Designing a minibinder against an Mce-associated membrane protein

The target is an Mce-associated membrane protein from Actinomycetes, and the sequence used here may be a single domain of it.

Target sequence: MLAFSGWALVAARDLDSSAAAGNRALTDKAGTAAATGDISNTLNTVFSYGPKSLDATQQAARQLLTGTAARQYQQLFAQVRSRDSAQQLTLSTQTVRAGVVTLHGGTARLLVFLDQTSSRADGKKATAAAQLSVDARLSHGQWIITALTAR

The starting design is a helical minibinder of 81 residues: SEDEKKARKQLAKLAKRLAKVLKKDKGDGEHDEEIKEIVEKQAAVFKKYMGMSEDDAEVYIKLFLEDPKGDHKRLKLALAA

The site lies on the target's β-strands. It combines a nonpolar patch (Ala98, Gly99, Val101, Leu111 and Phe113) with polar and charged residues, including Arg97, Arg109, Asp115, Gln131, Ser133 and Arg151. All structures and outcomes below are computed predictions, with no binding measured. Each swap changes a binder residue, and each mutant is built from and compared with the best design so far.

1. Asp55Ser changes a helix 3 residue that only grazes the target's Ala19 and Val101. The mutant is predicted to bind about as well, and the swap is not kept. Serine still brushes Val101, suggesting that this peripheral position does not need its charge.

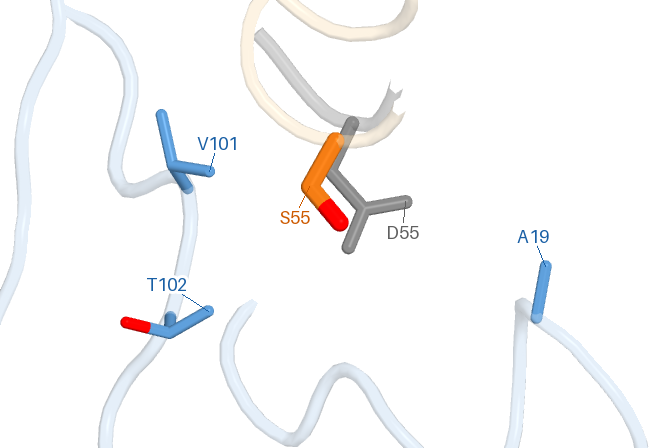
Asp55Ser near target Ala19, Val101 and Thr102, with the old side chain gray, the new one orange and target residues blue. These views use one predicted model apiece and draw its polar contacts as dashes; a bond that most other predictions lack is treated as absent in the text.

2. Leu63Ile alters a helix 3 leucine that lies against target Arg97, Ala98, Gly99, Leu111 and Phe113 and makes a backbone hydrogen bond to Arg97. Predicted binding is far worse, so leucine stays. The mutant cannot be placed reliably on the target. Isoleucine is similarly nonpolar, but its branch next to the backbone may fit the patch or the helix poorly.

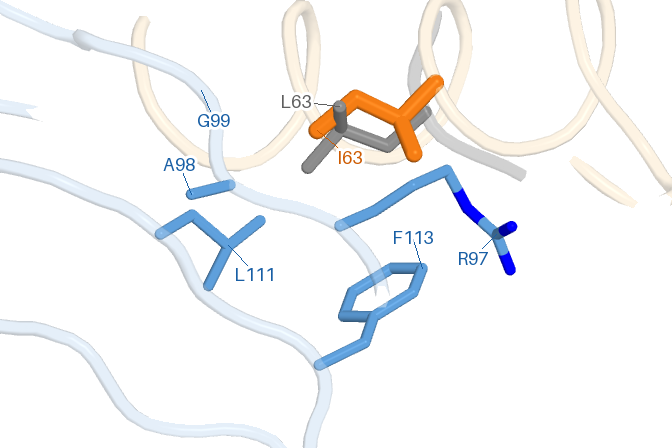
Leu63Ile laid onto the earlier pose, with target Arg97, Ala98, Gly99, Leu111 and Phe113.

3. Asp56Tyr replaces a helix 3 aspartate that touches target Val101 and forms salt bridges with Arg109 and Arg151. This mutant is predicted to bind worse and is dropped. Tyrosine rests against target Val101, Arg109, Leu111 and Ser133, but the added packing apparently cannot repay the lost salt bridges.

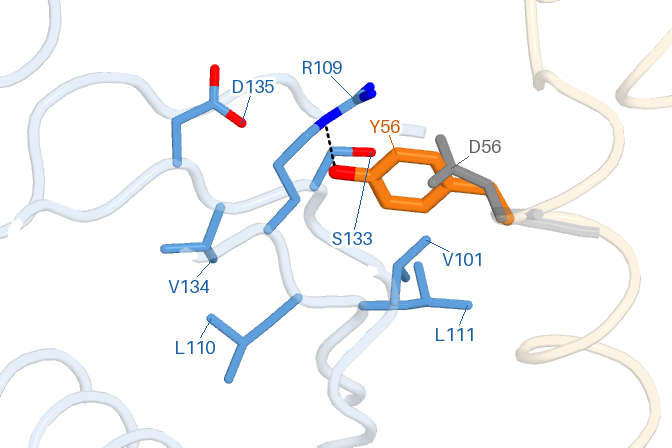
Asp56Tyr with target Val101, Arg109, Leu111 and Ser133.

4. Leu63Asn puts a polar amide in place of the leucine covering the target's nonpolar patch. The result is predicted to bind far worse and is discarded. No dependable binding arrangement emerges. Together with the isoleucine result, this suggests that both leucine's shape and its nonpolar character matter.

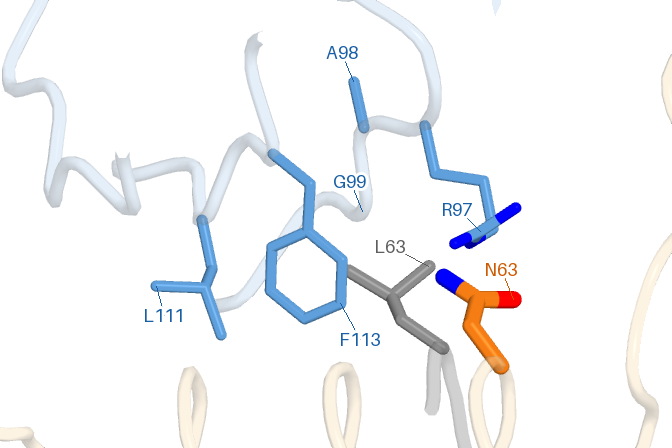
Leu63Asn laid onto the earlier pose, with target Arg97, Gly99, Leu111 and Phe113.

5. Ala78Gln lengthens a helix 4 residue that scarcely reaches target Ala129. The mutant is predicted to bind better and becomes the best design so far. Glutamine hydrogen-bonds to target Gln131 and the backbone of Arg151, so the longer side chain probably helps by spanning a gap that alanine leaves open.

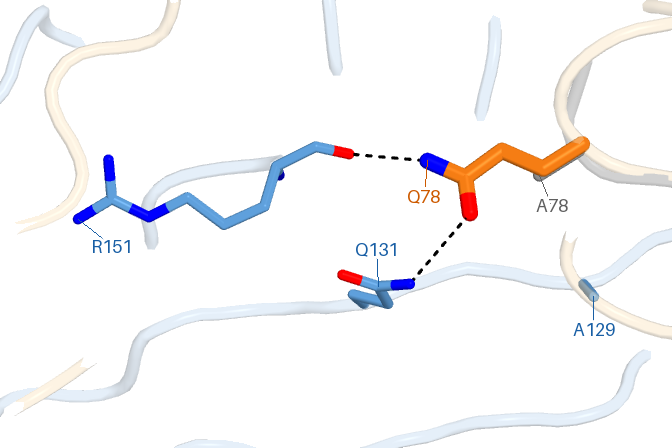
Ala78Gln with target Ala129, Gln131 and Arg151.

6. Met52Leu changes a loop residue that leans on target Arg151. Predicted binding is essentially unchanged, and methionine stays. Leucine makes the same contact, so either nonpolar side chain seems adequate.

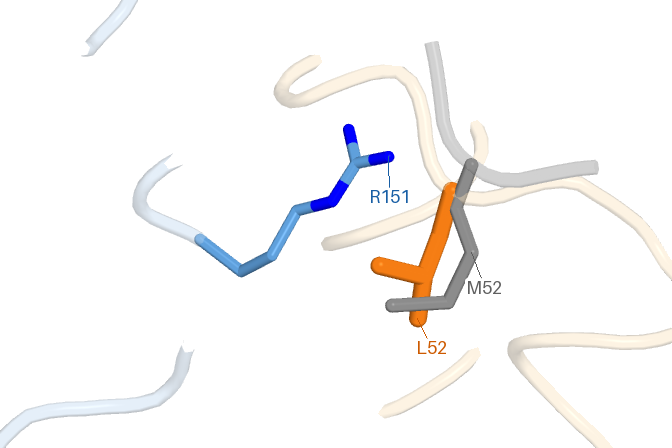
Met52Leu beside target Arg151.

7. Phe64Val shrinks a helix 3 residue in only marginal contact with target Phe113. The mutant is predicted to bind far worse and is set aside. Its position on the target is uncertain, which so slight a contact does not explain. The ring may instead support the binder's own fold.

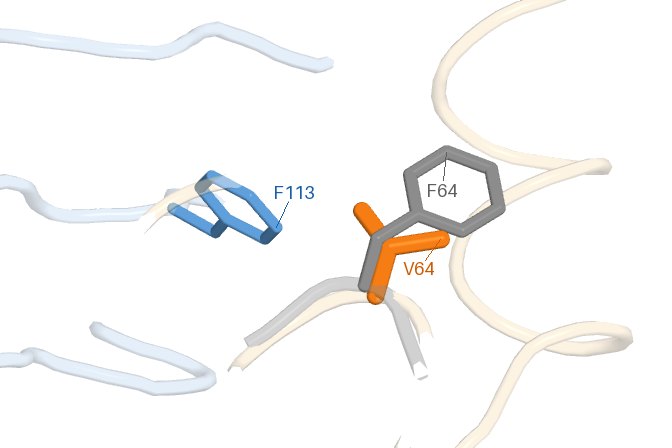
Phe64Val laid onto the earlier pose, beside target Phe113.

8. Asp56Tyr returns, now in the binder carrying Gln78, where the aspartate still pairs with target Arg109 and Arg151. Here it is predicted to bind far worse, and aspartate is retained. No reliable complex is obtained, and loss of the negative charge is again the likely cause.

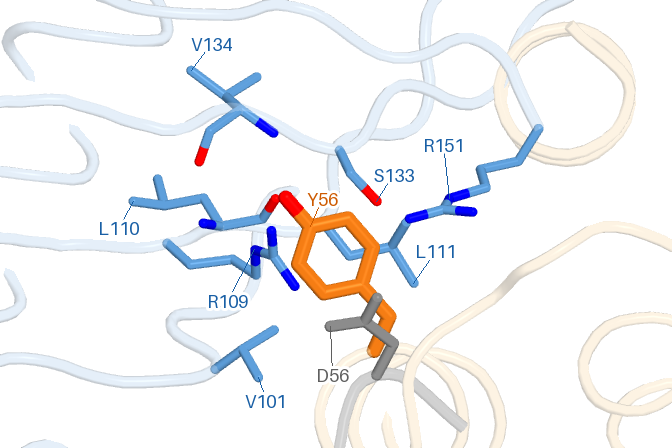
Asp56Tyr laid onto the earlier pose, with target Val101, Arg109, Leu111, Ser133 and Arg151.

9. Asp71Gln neutralizes a helix 4 residue that forms a salt bridge with target Arg97 and touches Phe113. The mutant is predicted to bind better, and the swap joins Ala78Gln. Glutamine keeps the Phe113 contact without the salt bridge. Binder Phe46 and Met52 gain contacts with target Gln131 and Leu111, respectively. Meanwhile, binder Asp56 loses its salt bridge to target Arg151, binder Tyr60 leaves target Gln131, and binder Leu63 loses its hydrogen bond to target Arg97. These mixed changes do not clearly explain the gain, though a neutral amide may sit more comfortably against an aromatic ring.

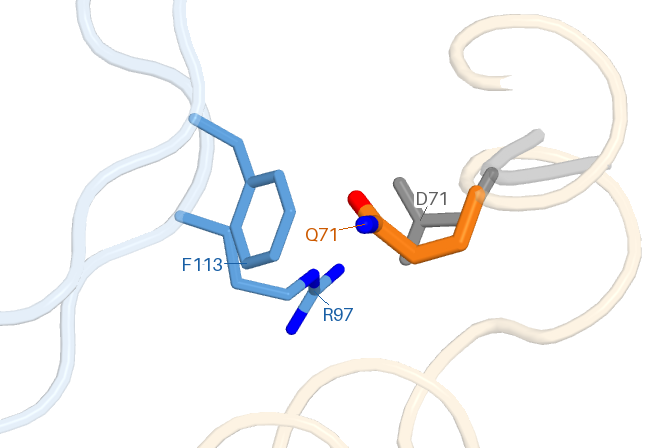
Asp71Gln with target Arg97 and Phe113.

10. Phe46Tyr adds a hydroxyl to a helix 2 ring lying against target Gln131 and Arg151. With predicted binding about level, phenylalanine stays. Tyrosine only skims those residues, and binder Leu63 and Gln78 lose packing against target Arg97 and Gln131, respectively. These contacts appear to be dispensable.

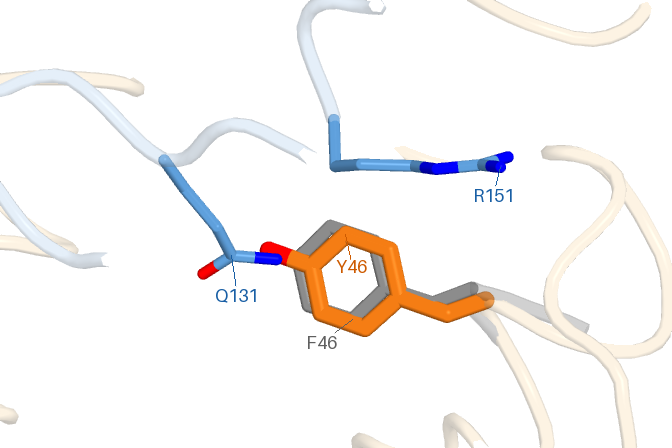
Phe46Tyr with target Gln131 and Arg151.

11. Asp56Glu adds a methylene group to the acid that now pairs only with target Arg109. This mutant is predicted to bind better and is carried forward. Glutamate forms salt bridges with both target Arg109 and Arg151, lies against Val101 and Arg109, and hydrogen-bonds to Ser133, although binder Met52 leaves target Leu111. The extra reach probably places the same charge more effectively.

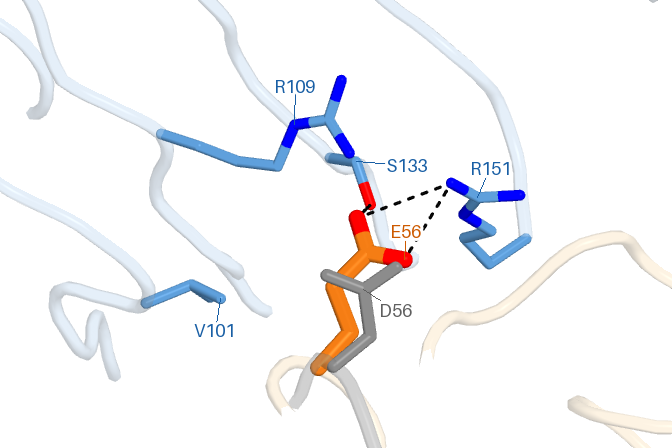
Asp56Glu with target Val101, Arg109, Ser133 and Arg151.

12. Gln71Asn shortens the amide resting on target Phe113. The mutant is predicted to bind similarly and is not adopted. Asparagine keeps that contact, while target Gln131 gains packing from binder Tyr60 and a hydrogen bond from binder Gln78. Neutrality may matter more than length here.

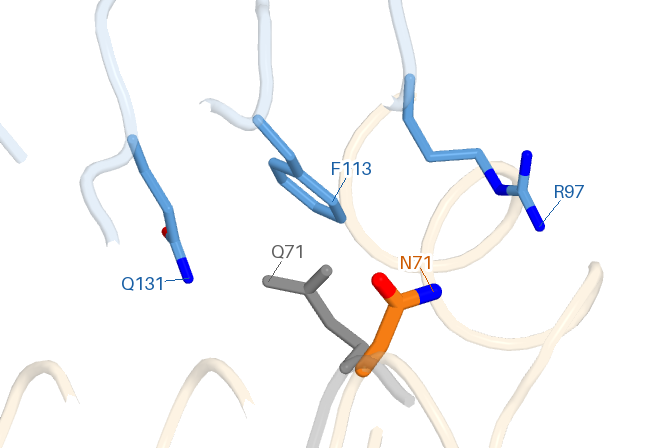
Gln71Asn with target Arg97, Phe113 and Gln131.

13. Gln78Leu replaces a side chain that touches target Gln131 and hydrogen-bonds to the backbone of Arg151. Predicted binding hardly moves, so glutamine remains. Leucine keeps the packing without the hydrogen bond, and binder Gln71 replaces Leu63 against target Arg97. The earlier gain over alanine may therefore owe more to size than to hydrogen bonding.

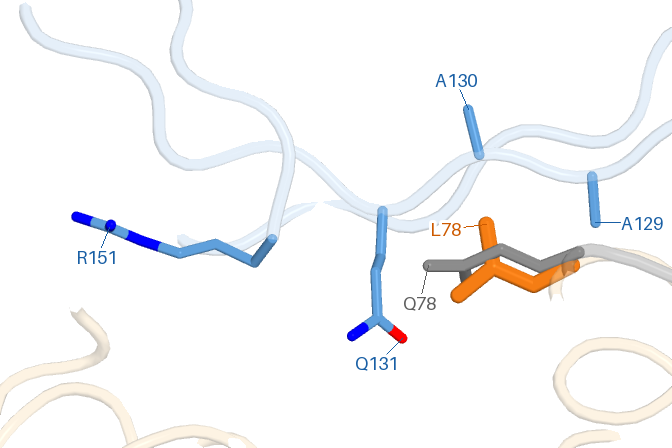
Gln78Leu with target Ala129, Ala130, Gln131 and Arg151.

14. Glu56Gln keeps the shape but removes the charge of the residue contacting target Val101, Arg109, Ser133 and Arg151. It is predicted to bind worse, and glutamate stays. Glutamine retains the Val101 and Ser133 contacts but neither salt bridge. Binder Gly51 and Met52 also release target Arg151, binder Leu63 leaves target Arg97, and binder Gln78 meets target Ala129. This close comparison points to charge as the important feature.

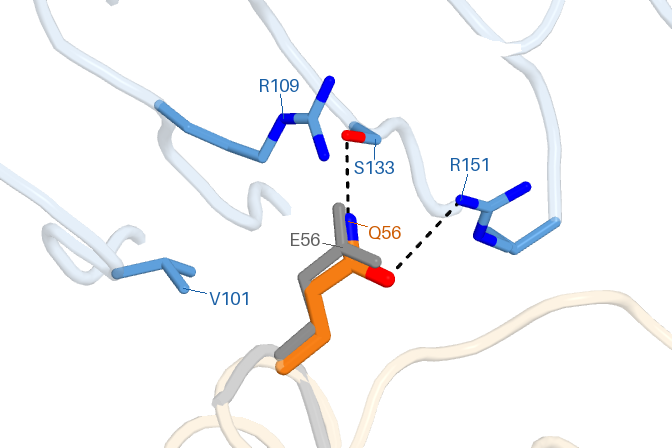
Glu56Gln with target Val101, Arg109, Ser133 and Arg151.

15. Asp67Gln changes a loop aspartate that initially formed a salt bridge with target Arg97 but now only brushes it. The mutant is predicted to bind far worse and is rejected. The binder sits differently, and glutamine has no consistent target contact. The charge may help orient the binder or shape the loop, since the faint contact alone does not explain the loss.

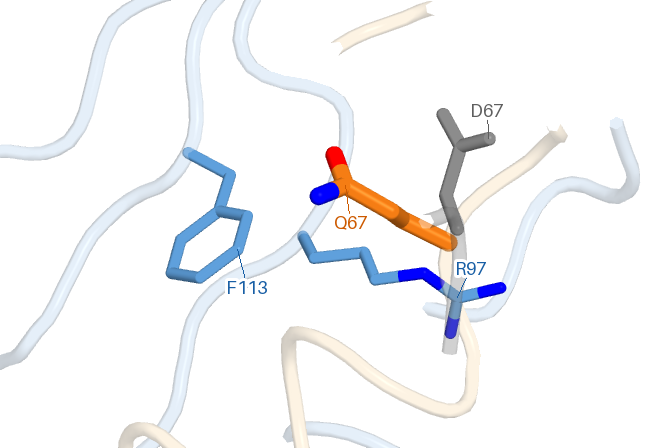
Asp67Gln with the old binder laid onto the new pose, near target Arg97 and Phe113.

16. Phe46Thr puts a small polar residue in place of the ring touching target Arg151. Predicted binding is comparable, and the swap is not kept. Threonine still meets Arg151, while binder Gln71 and Gln78 gain hydrogen bonds to target Gln131, the latter to its backbone. An aromatic ring seems unnecessary here.

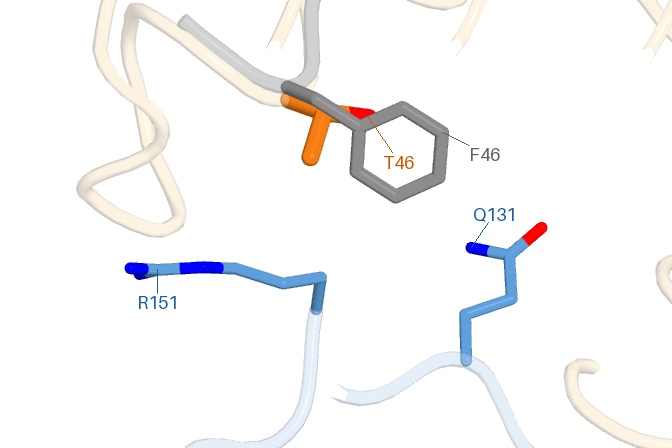
Phe46Thr with target Gln131 and Arg151.

17. Asp67Glu lengthens the loop acid that grazes target Arg97. The mutant is predicted to bind about equally well, so aspartate remains. Glutamate forms a salt bridge with Arg97, and binder Gln71 replaces Leu63 against that arginine. Compared with glutamine, this suggests that the position needs a negative charge at either length.

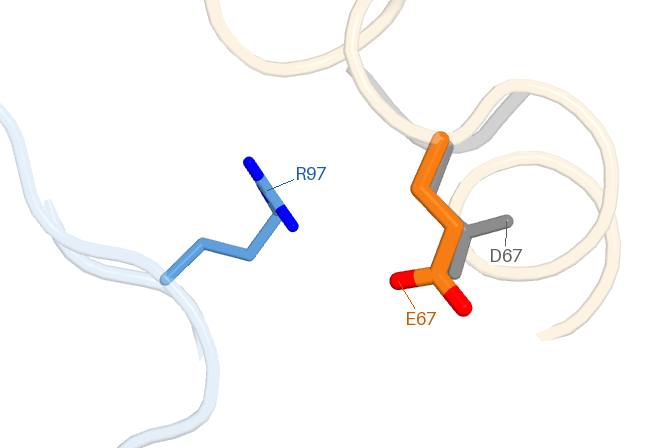
Asp67Glu beside target Arg97.

18. Glu30Lys reverses the charge of a loop residue with no lasting target contact. Predicted binding is much the same, and the swap is left out. Lysine also makes no stable contact, presumably because it lies too far from the site.

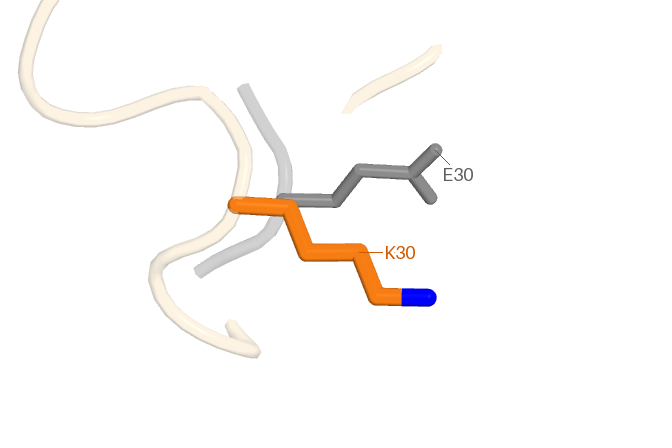
Glu30Lys, with no target residue close enough to be drawn.

The best design overall is Asp56Glu + Asp71Gln + Ala78Gln, which is predicted to bind far better than the start, with a confidently modelled interface.

Final sequence: SEDEKKARKQLAKLAKRLAKVLKKDKGDGEHDEEIKEIVEKQAAVFKKYMGMSEDEAEVYIKLFLEDPKGQHKRLKLQLAA

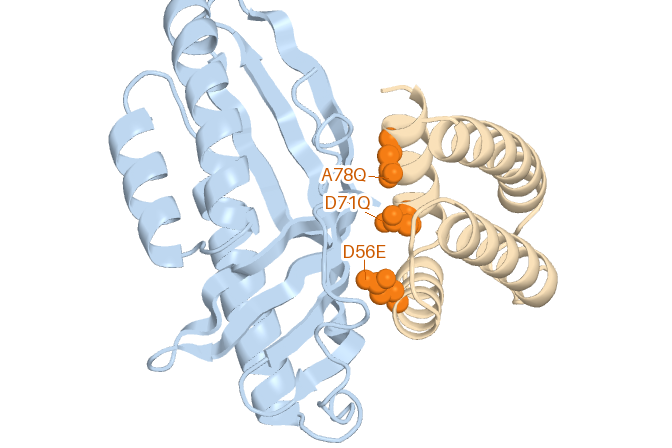
The final complex, with the target pale blue, the binder pale orange and the side chains changed by Asp56Glu + Asp71Gln + Ala78Gln as orange spheres.

The predictions favor a binder whose helix 3 covers the target's nonpolar patch with Val59, Tyr60 and Leu63. Binder position 56 needs an acid, preferably glutamate, which reaches both target Arg109 and Arg151. On helix 4, the predictions favor a neutral amide at 71 against target Phe113, and a side chain at 78 long enough to meet target Gln131. Binder Glu66 and Arg74 add salt bridges to target Arg97 and Asp115, respectively, although their roles, like those of binder Val59 and Tyr60, are not tested by any swap.

The changes to avoid in the binder are removing the negative charge at 56 or 67, replacing Leu63 with a β-branched or polar residue, and shrinking Phe64 to valine, even though that ring hardly touches the target. Binder positions 30, 46, 52 and 55 accept the swaps tried with little change in predicted binding.